Student: The target is a type II toxin-antitoxin system RelE/ParE family toxin from the DPANN group.

Target sequence: MPYKVFFTHTFEKKLAKSEKSFQIRVDKILDRLMENPFTGKPLDVPWFREKKLGKQRIYFLVYEELKSVYLVNLSEKKDQQAIINSIRLLLDIYKKEIKELLKKKI

Starting nanobody: QVQLVETGGGLVQPGGSLKLSCAASGSISSFFRTGWYRQAPGKQRELVATMLRSGSTYSEDSVKGRFTISRDNAKNTVYLQMNSLKPEDTAVYYCNARKLGPEIQSYWGQGTQVTVSS

In silico complex, binder last:
């Protein structure tokens, strides 16, 4: 079964404001994430990952037990560490959010 | 919920042309993007061309210059014009649409066969 892919509100807003070339790059990586989300580089653990797409990086969480990927943020390299630190503080919240989104899929 | 129906496939000689159509049951302007994929025997399905809601397009290198994606919003139809066809273009061609939201949703057509052979 392919992975389900979810966006946070933050990711979606940033994507909508991004260049069209970046939107195409994100669209292409969605296919890869659905098939096998262990792409890009792990950031501490195998399930917290980043992927460089041109000038930007996407940050995503892989919940293998839920067969789900959560795209949580994106940034340029200069903001990388600040964004990674922010995501670390929100890990429990993101997991609760994805579980709620899966329940609403009835 | 959303239905996509491909037409226009067939058998064609190398160097020939075909135009595929993808009719949507809903408004195509509501999708983040529409696109064409293909799957050749024994291979994984691959992206061929995509069109964002804005109208911006992208084509893979293997078909760039030969295939053109276009749309007609009034007819809720997306097209793939395929020129200079080669035997390696032989595949089932699928129309796909994506909606953004909390969960990314994808809708697929049933596919149309394109065969390029002498």
């Amino acid at each position: 079964m392919p992975y389900k892919v979810f966006f946070t509100h933050t990711f979606e807003k940033k994507l909508a404001k991004s260049e069209k070339s970046f939107q195409i790059r994100v669209d292409k990586i969605l296919d890869r994430l659905m098939e096998n989300p262990f792409t890009g580089k792990p950031l501490d653990v195998p399930w917290f990952r980043e992927k460089k797409l041109g000038k930007q990086r996407i940050y995503f969480l892989v919940y293998e037990e839920l067969k789900s990927v959560y795209l949580v943020n994106l940034s340029e390299k200069k903001d990388q560490q600040a964004i990674i630190n922010s995501i670390r503080l929100l890990l429990d919240i993101y997991k609760k959010e994805i579980k709620e989104l899966l329940k609403k899929k009835i | 919920q959303v239905q996509l129906v491909e037409t226009g496939g067939g058998l064609v000689q190398p160097g020939g042309s075909l135009k595929l159509s993808c009719a949507a049951s809903g408004s195509i302007s509501s999708f983040f993007r529409t696109g064409w994929y293909r799957q050749a025997p024994g291979k994984q399905r691959e992206l061929v061309a995509t069109m964002l809601r804005s109208g911006s397009t992208y084509s893979e290198d293997s078909v760039k210059g030969r295939f053109t994606i276009s749309r007609d919003n009034a007819k809720n139809t997306v097209y793939l014009q395929m020129n200079s066809l080669k035997p390696e273009d032989t595949a089932v061609y699928y129309c796909n649409a994506r909606k953004l939201g909390p969960e990314i949703q994808s809708y697929w057509g049933q596919g149309t066969q394109v065969t390029v052979s002498s």

Tutor: Every structure and binding outcome here is a computed prediction, not an experimental measurement.

Student: Numbering each chain sequentially, binder Gly101 grazes target Phe7 and Glu12, while Glu103 packs against Phe6 and forms a salt bridge with Lys105. Would Gly101Asn with Glu103Ile count as affinity-maturing?

Tutor: No, predicted affinity erodes sharply, and no reliable pose emerges. Asparagine may crowd this part of the CDR3 loop, but the two replacements cannot be separated.

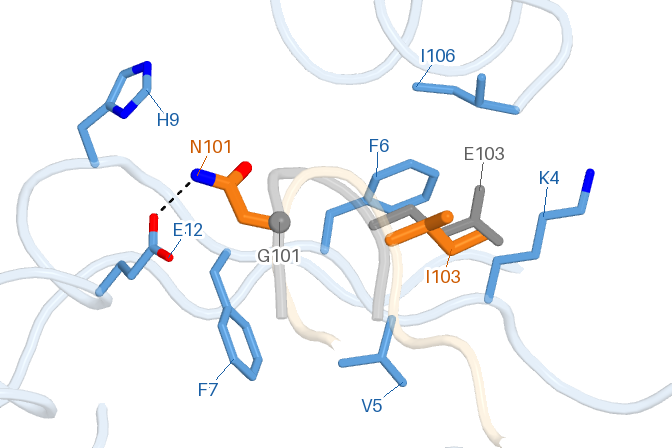
Gly101Asn and Glu103Ile near target Phe6, Phe7 and Glu12, with old side chains gray, new ones orange and target residues blue. The close-ups each come from a single predicted structure, whose polar contacts are dashed; the text follows the consensus of the predictions, so the two can differ.

Student: Binder Pro102 makes a backbone hydrogen bond with target Phe7 and touches target Leu101. Is Pro102Gly with Glu103Ile likely to make the binder stickier?

Tutor: No, likely far less sticky. The backbone bond survives and Gly101 gains one to target Glu12, but the Leu101 and Lys105 contacts vanish. Losing both together may be the cost.

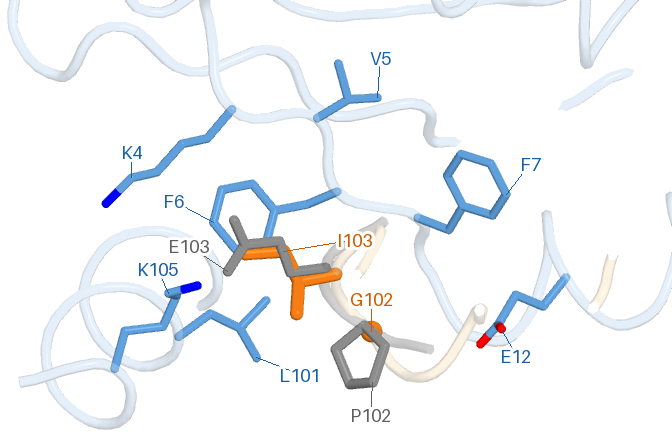
Pro102Gly and Glu103Ile near target Phe6, Phe7, Leu101 and Lys105.

Student: Binder Arg33 forms a salt bridge with target Asp27. Is Arg33Lys with Glu103Ile likely to gain or lose affinity?

Tutor: Likely neither. Lysine keeps the positive charge and the bridge. Ile103 rests on target Lys4 and Phe6, while binder Tyr58 stops packing against Lys28. The salt bridge to Lys105 appears dispensable here.

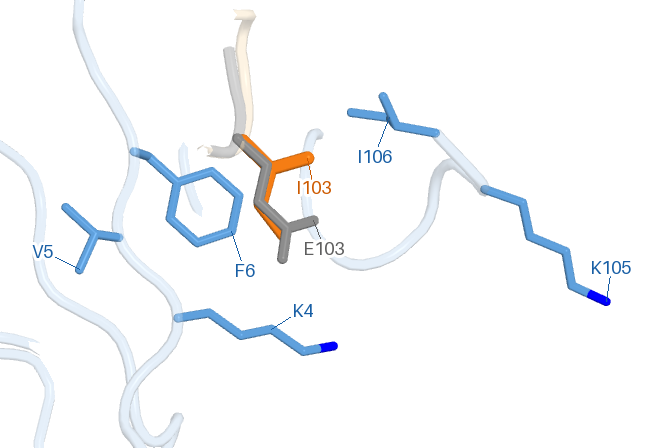
Glu103Ile near target Lys4, Phe6 and Lys105.

Student: Binder Tyr58 lies against target Ile24 and Lys28, hydrogen-bonding to the latter, and Ser106 has no lasting contact. In the model, does Tyr58Phe with Ser106Gly tighten or loosen the complex?

Tutor: It loosens the modelled complex. Phenylalanine preserves the packing but lacks the hydroxyl for the hydrogen bond. That is a plausible cause, though Gly106, still making no contact, could also make the loop floppier.

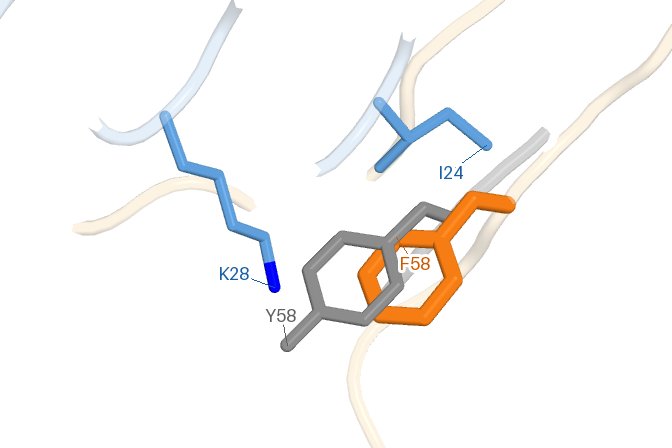
Tyr58Phe beside target Ile24 and Lys28.

Student: Binder Ser54 touches target Lys20, and Gly101 skims Phe7 and Glu12. Might Ser54Pro with Gly101Leu bind more poorly?

Tutor: Yes, much poorer binding is expected, with no dependable pose. Proline could distort the CDR2 turn, or leucine could be too large for position 101.

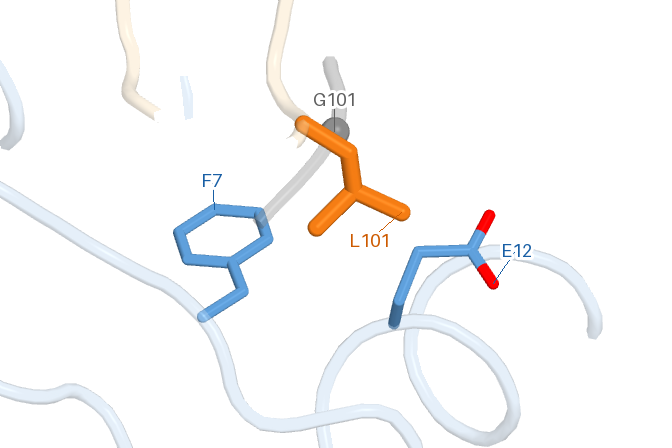
Gly101Leu near target Phe7 and Glu12.

Student: What affinity change is expected from pairing Arg33Lys, at the bridge to target Asp27, with Pro102Gly, where proline meets target Phe7 and Leu101?

Tutor: A predicted increase, so this variant becomes the parent. Lys33 keeps the bridge, while Gly102 only brushes target Val5, Phe6 and Phe7. These contacts do not explain the gain. Each replacement fared differently alongside Glu103Ile, so context seems to matter.

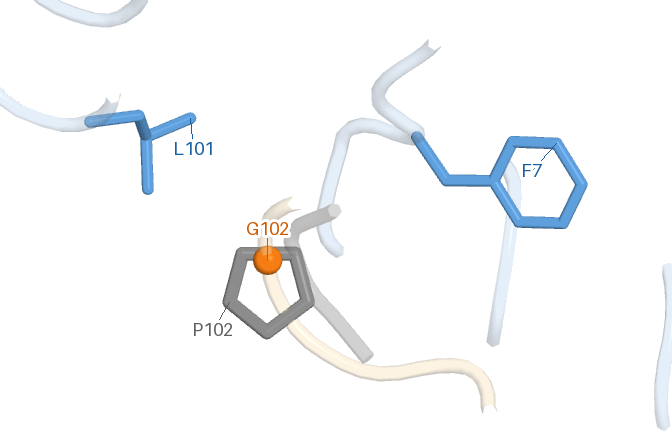
Pro102Gly near target Phe7 and Leu101.

Student: In this parent, Ser54 just reaches target Lys20, and Glu103 rests on target Lys4 and Phe6. Would Ser54Leu with Glu103Phe mature affinity?

Tutor: No, predicted affinity falls steeply, and the model finds no convincing placement. Both replacements add hydrophobic bulk near target lysines, and either might fit badly.

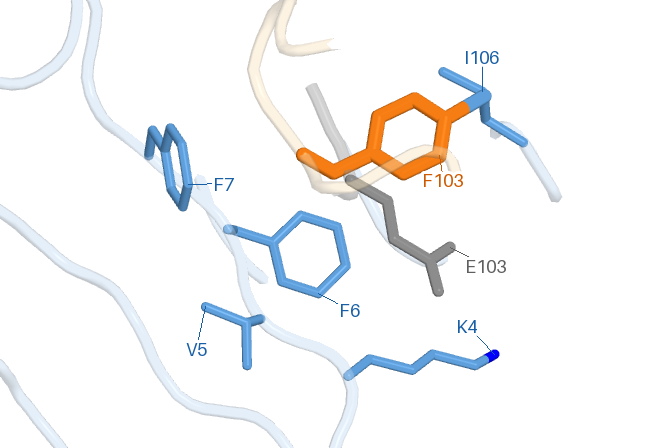
Glu103Phe near target Lys4 and Phe6.

Student: Binder Leu100 packs against target Phe7 and Glu12, and Gly102 lightly touches the strand from Val5 to Phe7. Is Leu100Met with Gly102Tyr likely to be stickier?

Tutor: No, likely less sticky. Met100 keeps only Phe7, and Tyr102 meets target Leu101 instead of the strand. The ring may hinder the loop's close approach, though methionine could share the blame.

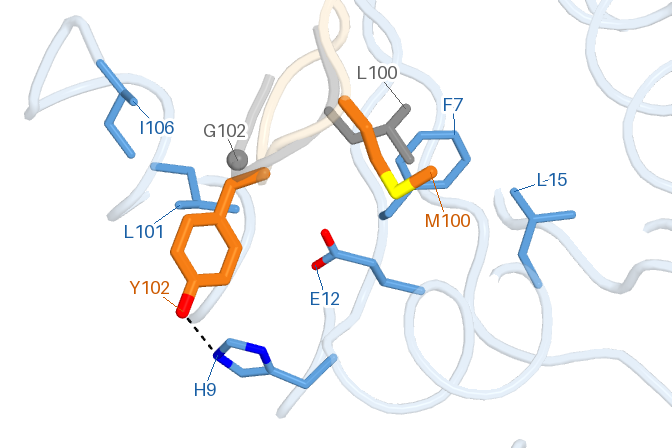
Leu100Met and Gly102Tyr near target Phe7, Glu12 and Leu101.

Student: Binder Phe31 has no stable contact. Ile104 makes a backbone hydrogen bond with target Val5 and packs against Val5, Phe7 and Leu30. Should Phe31Tyr with Ile104Leu gain or lose affinity?

Tutor: It is predicted to gain a great deal, and becomes the parent. Leu104 keeps those contacts and also reaches target Met34. Gly101 and Gly102 gain backbone hydrogen bonds to Glu12, and Thr50 meets Ile24, although Glu103 leaves Lys4.

Leucine branches farther from the backbone than isoleucine, which may seat it better in this hydrophobic patch. Tyr31 makes no steady contact, but could help indirectly.

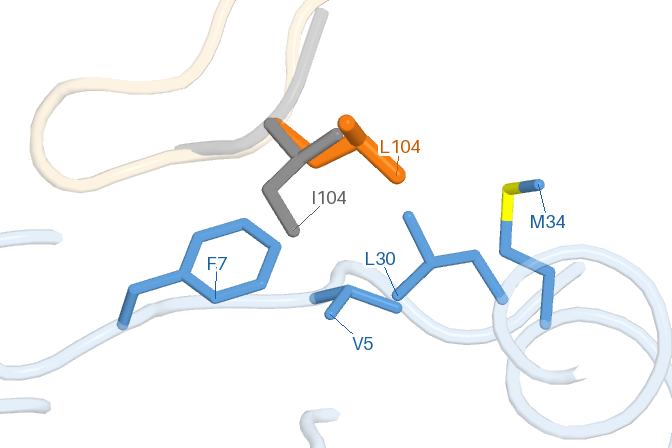
Ile104Leu among target Val5, Phe7, Leu30 and Met34.

Student: Now Gly101 bonds to target Glu12 through its backbone, and Glu103 touches Phe6. Does Gly101Ser with Glu103Ile tighten or loosen the modelled complex?

Tutor: Neither; predicted binding is about the same, so the parent stays. Ser101 loses the bond and only grazes Glu12, while Ile103 touches both Phe6 and Lys105. A small loss and a small gain may cancel.

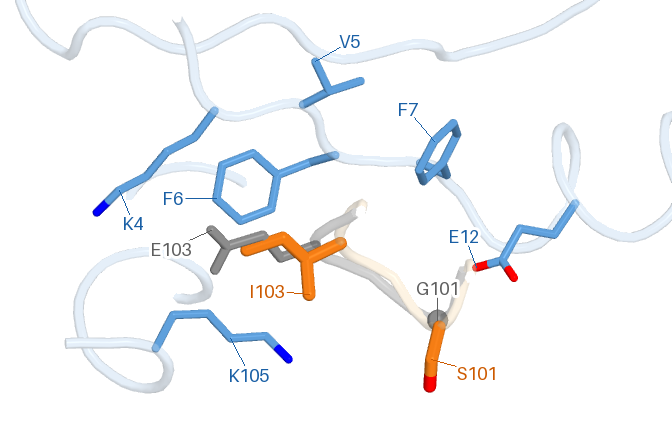
Gly101Ser and Glu103Ile near target Phe6, Glu12 and Lys105.

Student: Binder Thr57 brushes target Lys20. Arg98 forms salt bridges with Asp27 and Asp31 and hydrogen-bonds to the Asp27 backbone. Might Thr57Ser with Arg98Leu bind more poorly?

Tutor: Yes, far poorer binding is expected, without a credible pose. Leucine can neither pair with the acids nor donate a side-chain hydrogen bond, making it a likelier cause than the mild change at 57.

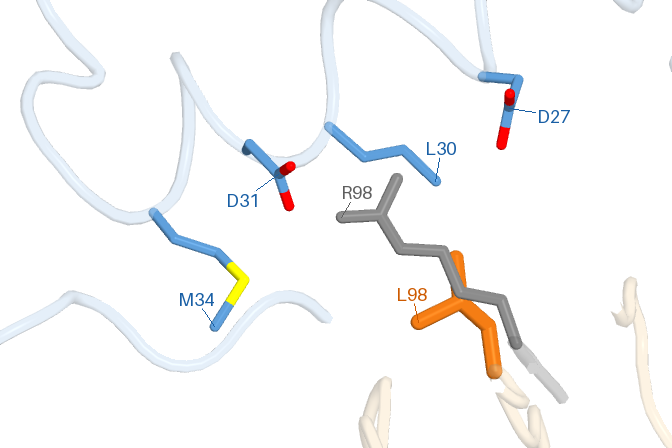
Arg98Leu near target Asp27, Leu30 and Asp31.

Student: Binder Glu103 still rests on target Phe6, and Ser106 has no steady partner. What is the expected affinity change for Glu103Ile with Ser106Asp?

Tutor: A predicted increase, and both carry forward into a new parent. Ile103 packs against Phe6 and the Lys105 side chain, whose long hydrocarbon stem suits a nonpolar neighbor. Asp106 sits near target Asp31, a normally unfavorable meeting of like charges, so the contacts explain the gain only partly.

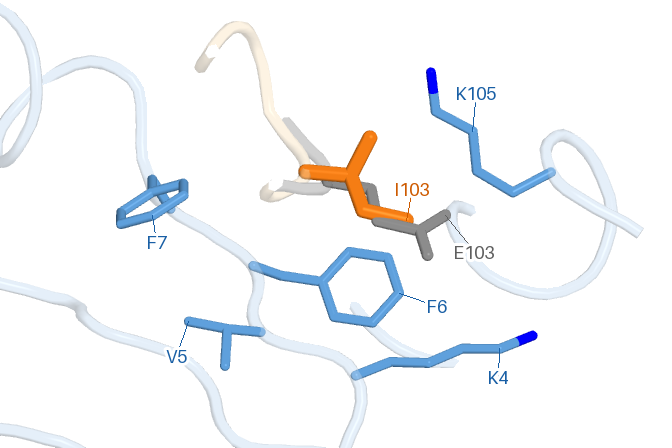
Glu103Ile near target Phe6 and Lys105.

Student: Binder Leu52 covers target Lys20, Gln23 and Ile24, and Ser56 touches Lys20. Would Leu52Glu with Ser56Gly be affinity-maturing?

Tutor: No, predicted affinity drops sharply. Glu52 retains only Lys20, with no salt bridge, and Gly56 hardly reaches it. This stretch of helix probably prefers a hydrophobic cover to a complementary charge.

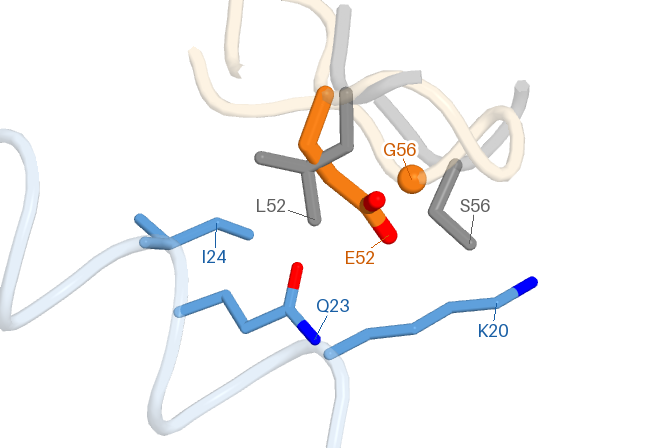
Leu52Glu and Ser56Gly near target Lys20, Gln23 and Ile24.

Student: Binder Tyr58 engages target Ile24 and Lys28, while Leu104 sits among Val5, Phe7, Leu30 and Met34. Is Tyr58Leu with Leu104Phe likely to be stickier?

Tutor: No, likely much less sticky, and the pose becomes uncertain. Position 58 loses both ring and hydroxyl, while phenylalanine may overfill the patch at 104. Either could be responsible.

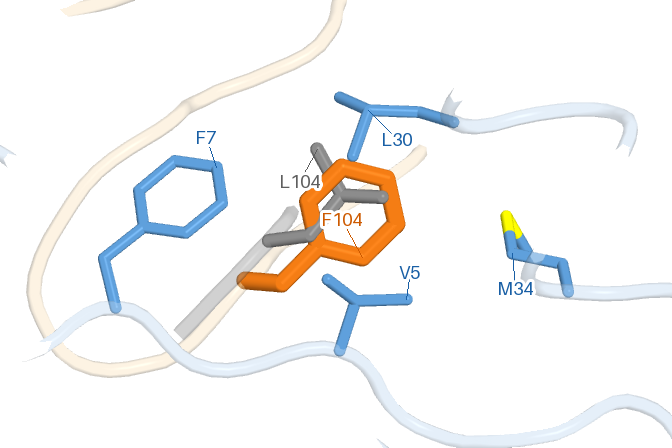
Leu104Phe among target Val5, Phe7, Leu30 and Met34.

Student: Binder Phe32 lies against target Leu15, Gln23 and Asp27. Arg98 holds Asp27 and Asp31 and touches Leu30. Is Phe32Met with Arg98Tyr likely to gain or lose affinity?

Tutor: Likely to lose heavily, with no trustworthy pose. Tyrosine cannot replace the positive charge between the acids, and methionine gives up a flat packing surface, so both may hurt.

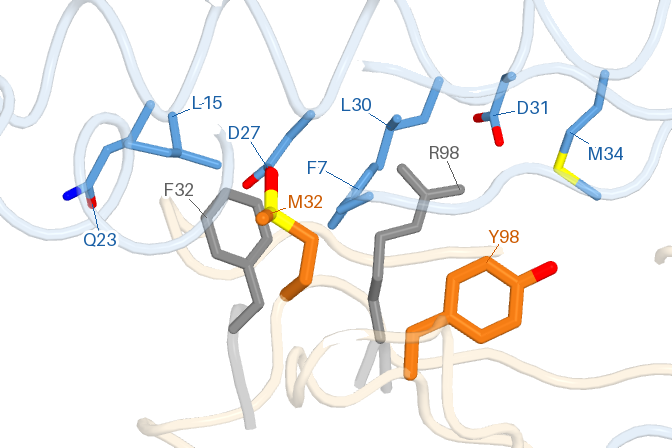
Phe32Met and Arg98Tyr near target Leu15, Gln23, Asp27 and Asp31.

Student: Binder Leu52 contacts target Lys20, Gln23 and Ile24, and Ile103 contacts Phe6 and Lys105. Does Leu52Ile with Ile103Ser tighten or loosen the complex in the model?

Tutor: Neither; the computed strength holds, and the parent stays. Ile52 keeps all three partners, consistent with a need for hydrophobic cover. Ser103 loses Lys105, perhaps offset as Thr50 gains a hydrogen bond to target Asp27 and Asp106 no longer sits close to Asp31.

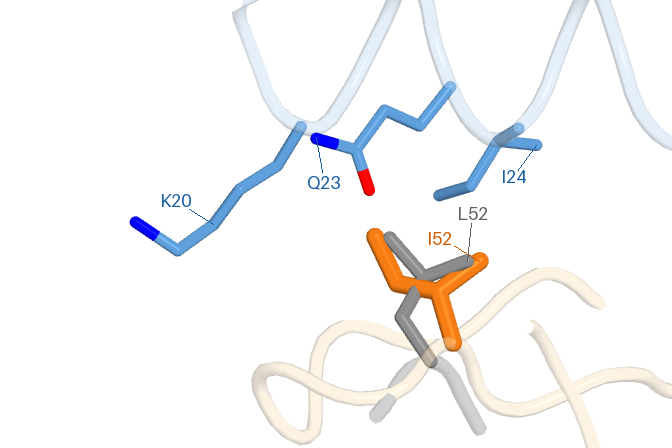
Leu52Ile near target Lys20, Gln23 and Ile24.

Student: Binder Gly101 has its backbone bond to target Glu12, and Leu104 occupies the patch that includes Met34. Might Gly101Arg with Leu104Phe bind more poorly?

Tutor: Yes, much poorer binding is expected. Arg101 merely grazes target Phe7 and Ile106, and both 101 and 102 lose their bonds to Glu12. Phe104 keeps its strand contacts but trades Met34 for Leu71, and Ile103 picks up Lys4. The added bulk may shift the loop, though neither replacement is isolated.

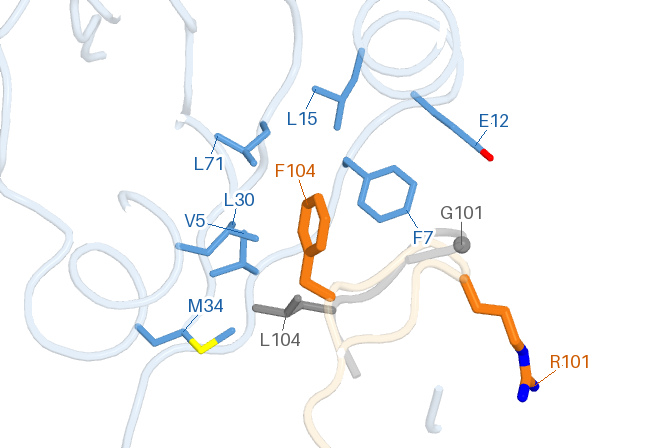
Gly101Arg and Leu104Phe near target Phe7, Glu12, Met34 and Leu71.

Student: Binder Arg98 bridges target Asp27 and Asp31, and the Gly102 backbone bonds to Phe7 and Glu12. What affinity change is expected for Arg98Lys with Gly102Phe?

Tutor: A large predicted decrease, with no well-defined pose. Lysine keeps the charge but lacks arginine's broad hydrogen-bonding head, which can span two acids. Alternatively, a ring at 102 may obstruct the backbone pairing.

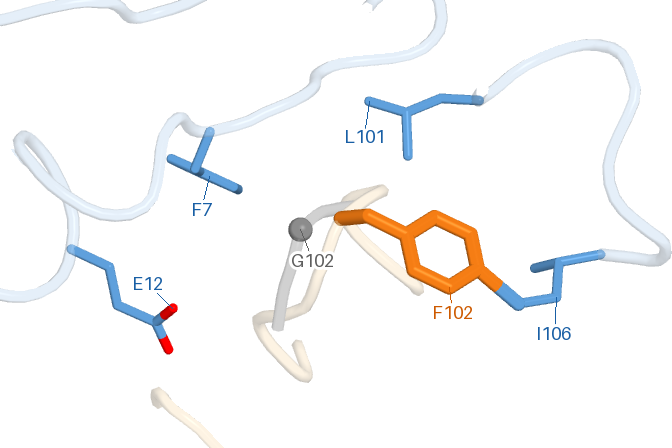
Gly102Phe near target Phe7, Glu12 and Leu101.

Student: Binder Phe32 packs against target Leu15, Gln23 and Asp27, and Thr50 against Ile24. Would Phe32Tyr with Thr50Ser mature affinity?

Tutor: No, predicted affinity stays flat, so neither is kept. Tyr32 preserves the packing and adds a hydrogen bond to the Gln23 backbone, while Ser50, a methyl group smaller, loses Ile24. The effects may balance.

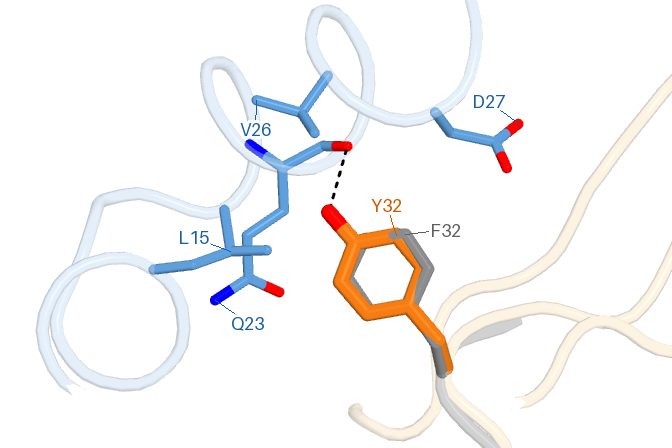
Phe32Tyr near target Leu15, Gln23 and Asp27.

Student: Which design comes out best overall?

Tutor: The one carrying Phe31Tyr, Arg33Lys, Pro102Gly, Glu103Ile, Ile104Leu and Ser106Asp. It has a confidently modelled interface and is predicted to bind far better than the start.

Final sequence: QVQLVETGGGLVQPGGSLKLSCAASGSISSYFKTGWYRQAPGKQRELVATMLRSGSTYSEDSVKGRFTISRDNAKNTVYLQMNSLKPEDTAVYYCNARKLGGILQDYWGQGTQVTVSS

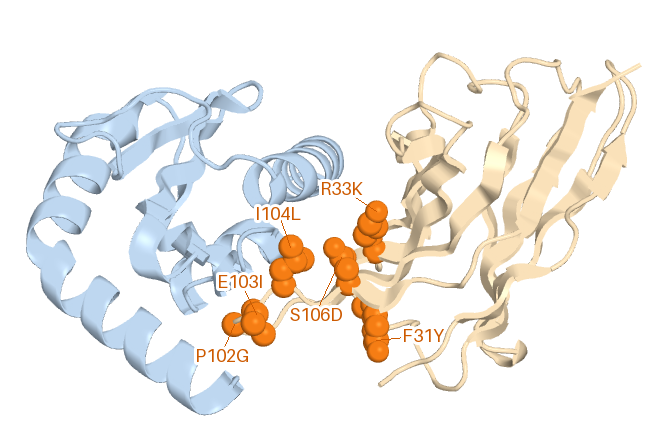
The whole final complex, with the target pale blue, the binder pale orange and side chains that differ from the start as orange spheres.

Student: What does this target want from a binder?

Tutor: Every variant pairs two replacements, so preferences at single positions are inferences. Along the target's helix, the predictions favor positive charge facing Asp27 and Asp31: arginine at binder position 98 and lysine or arginine at 33. They favor an aromatic ring at 32, leucine or isoleucine at 52 over target Ile24, and tyrosine at 58 bonding to Lys28. Binder Tyr37 and Glu60 also engage Asp31 and Lys28, respectively, but are never varied.

Along the target's strand, the predictions favor a close-fitting CDR3. Glycines at 101 and 102 allow backbone bonds to target Glu12 and Phe7, Leu100 rests on Phe7, and Leu104 pairs with Val5 while filling the patch beside Leu30 and Met34. Position 103 is more tolerant, with isoleucine, serine and glutamate each accommodated in some setting.

The changes to avoid are those that accompany predicted losses: replacing Arg98 or Tyr58, putting an acid at 52, proline or leucine at 54, anything larger than serine at 101, or an aromatic ring at positions 102 to 104.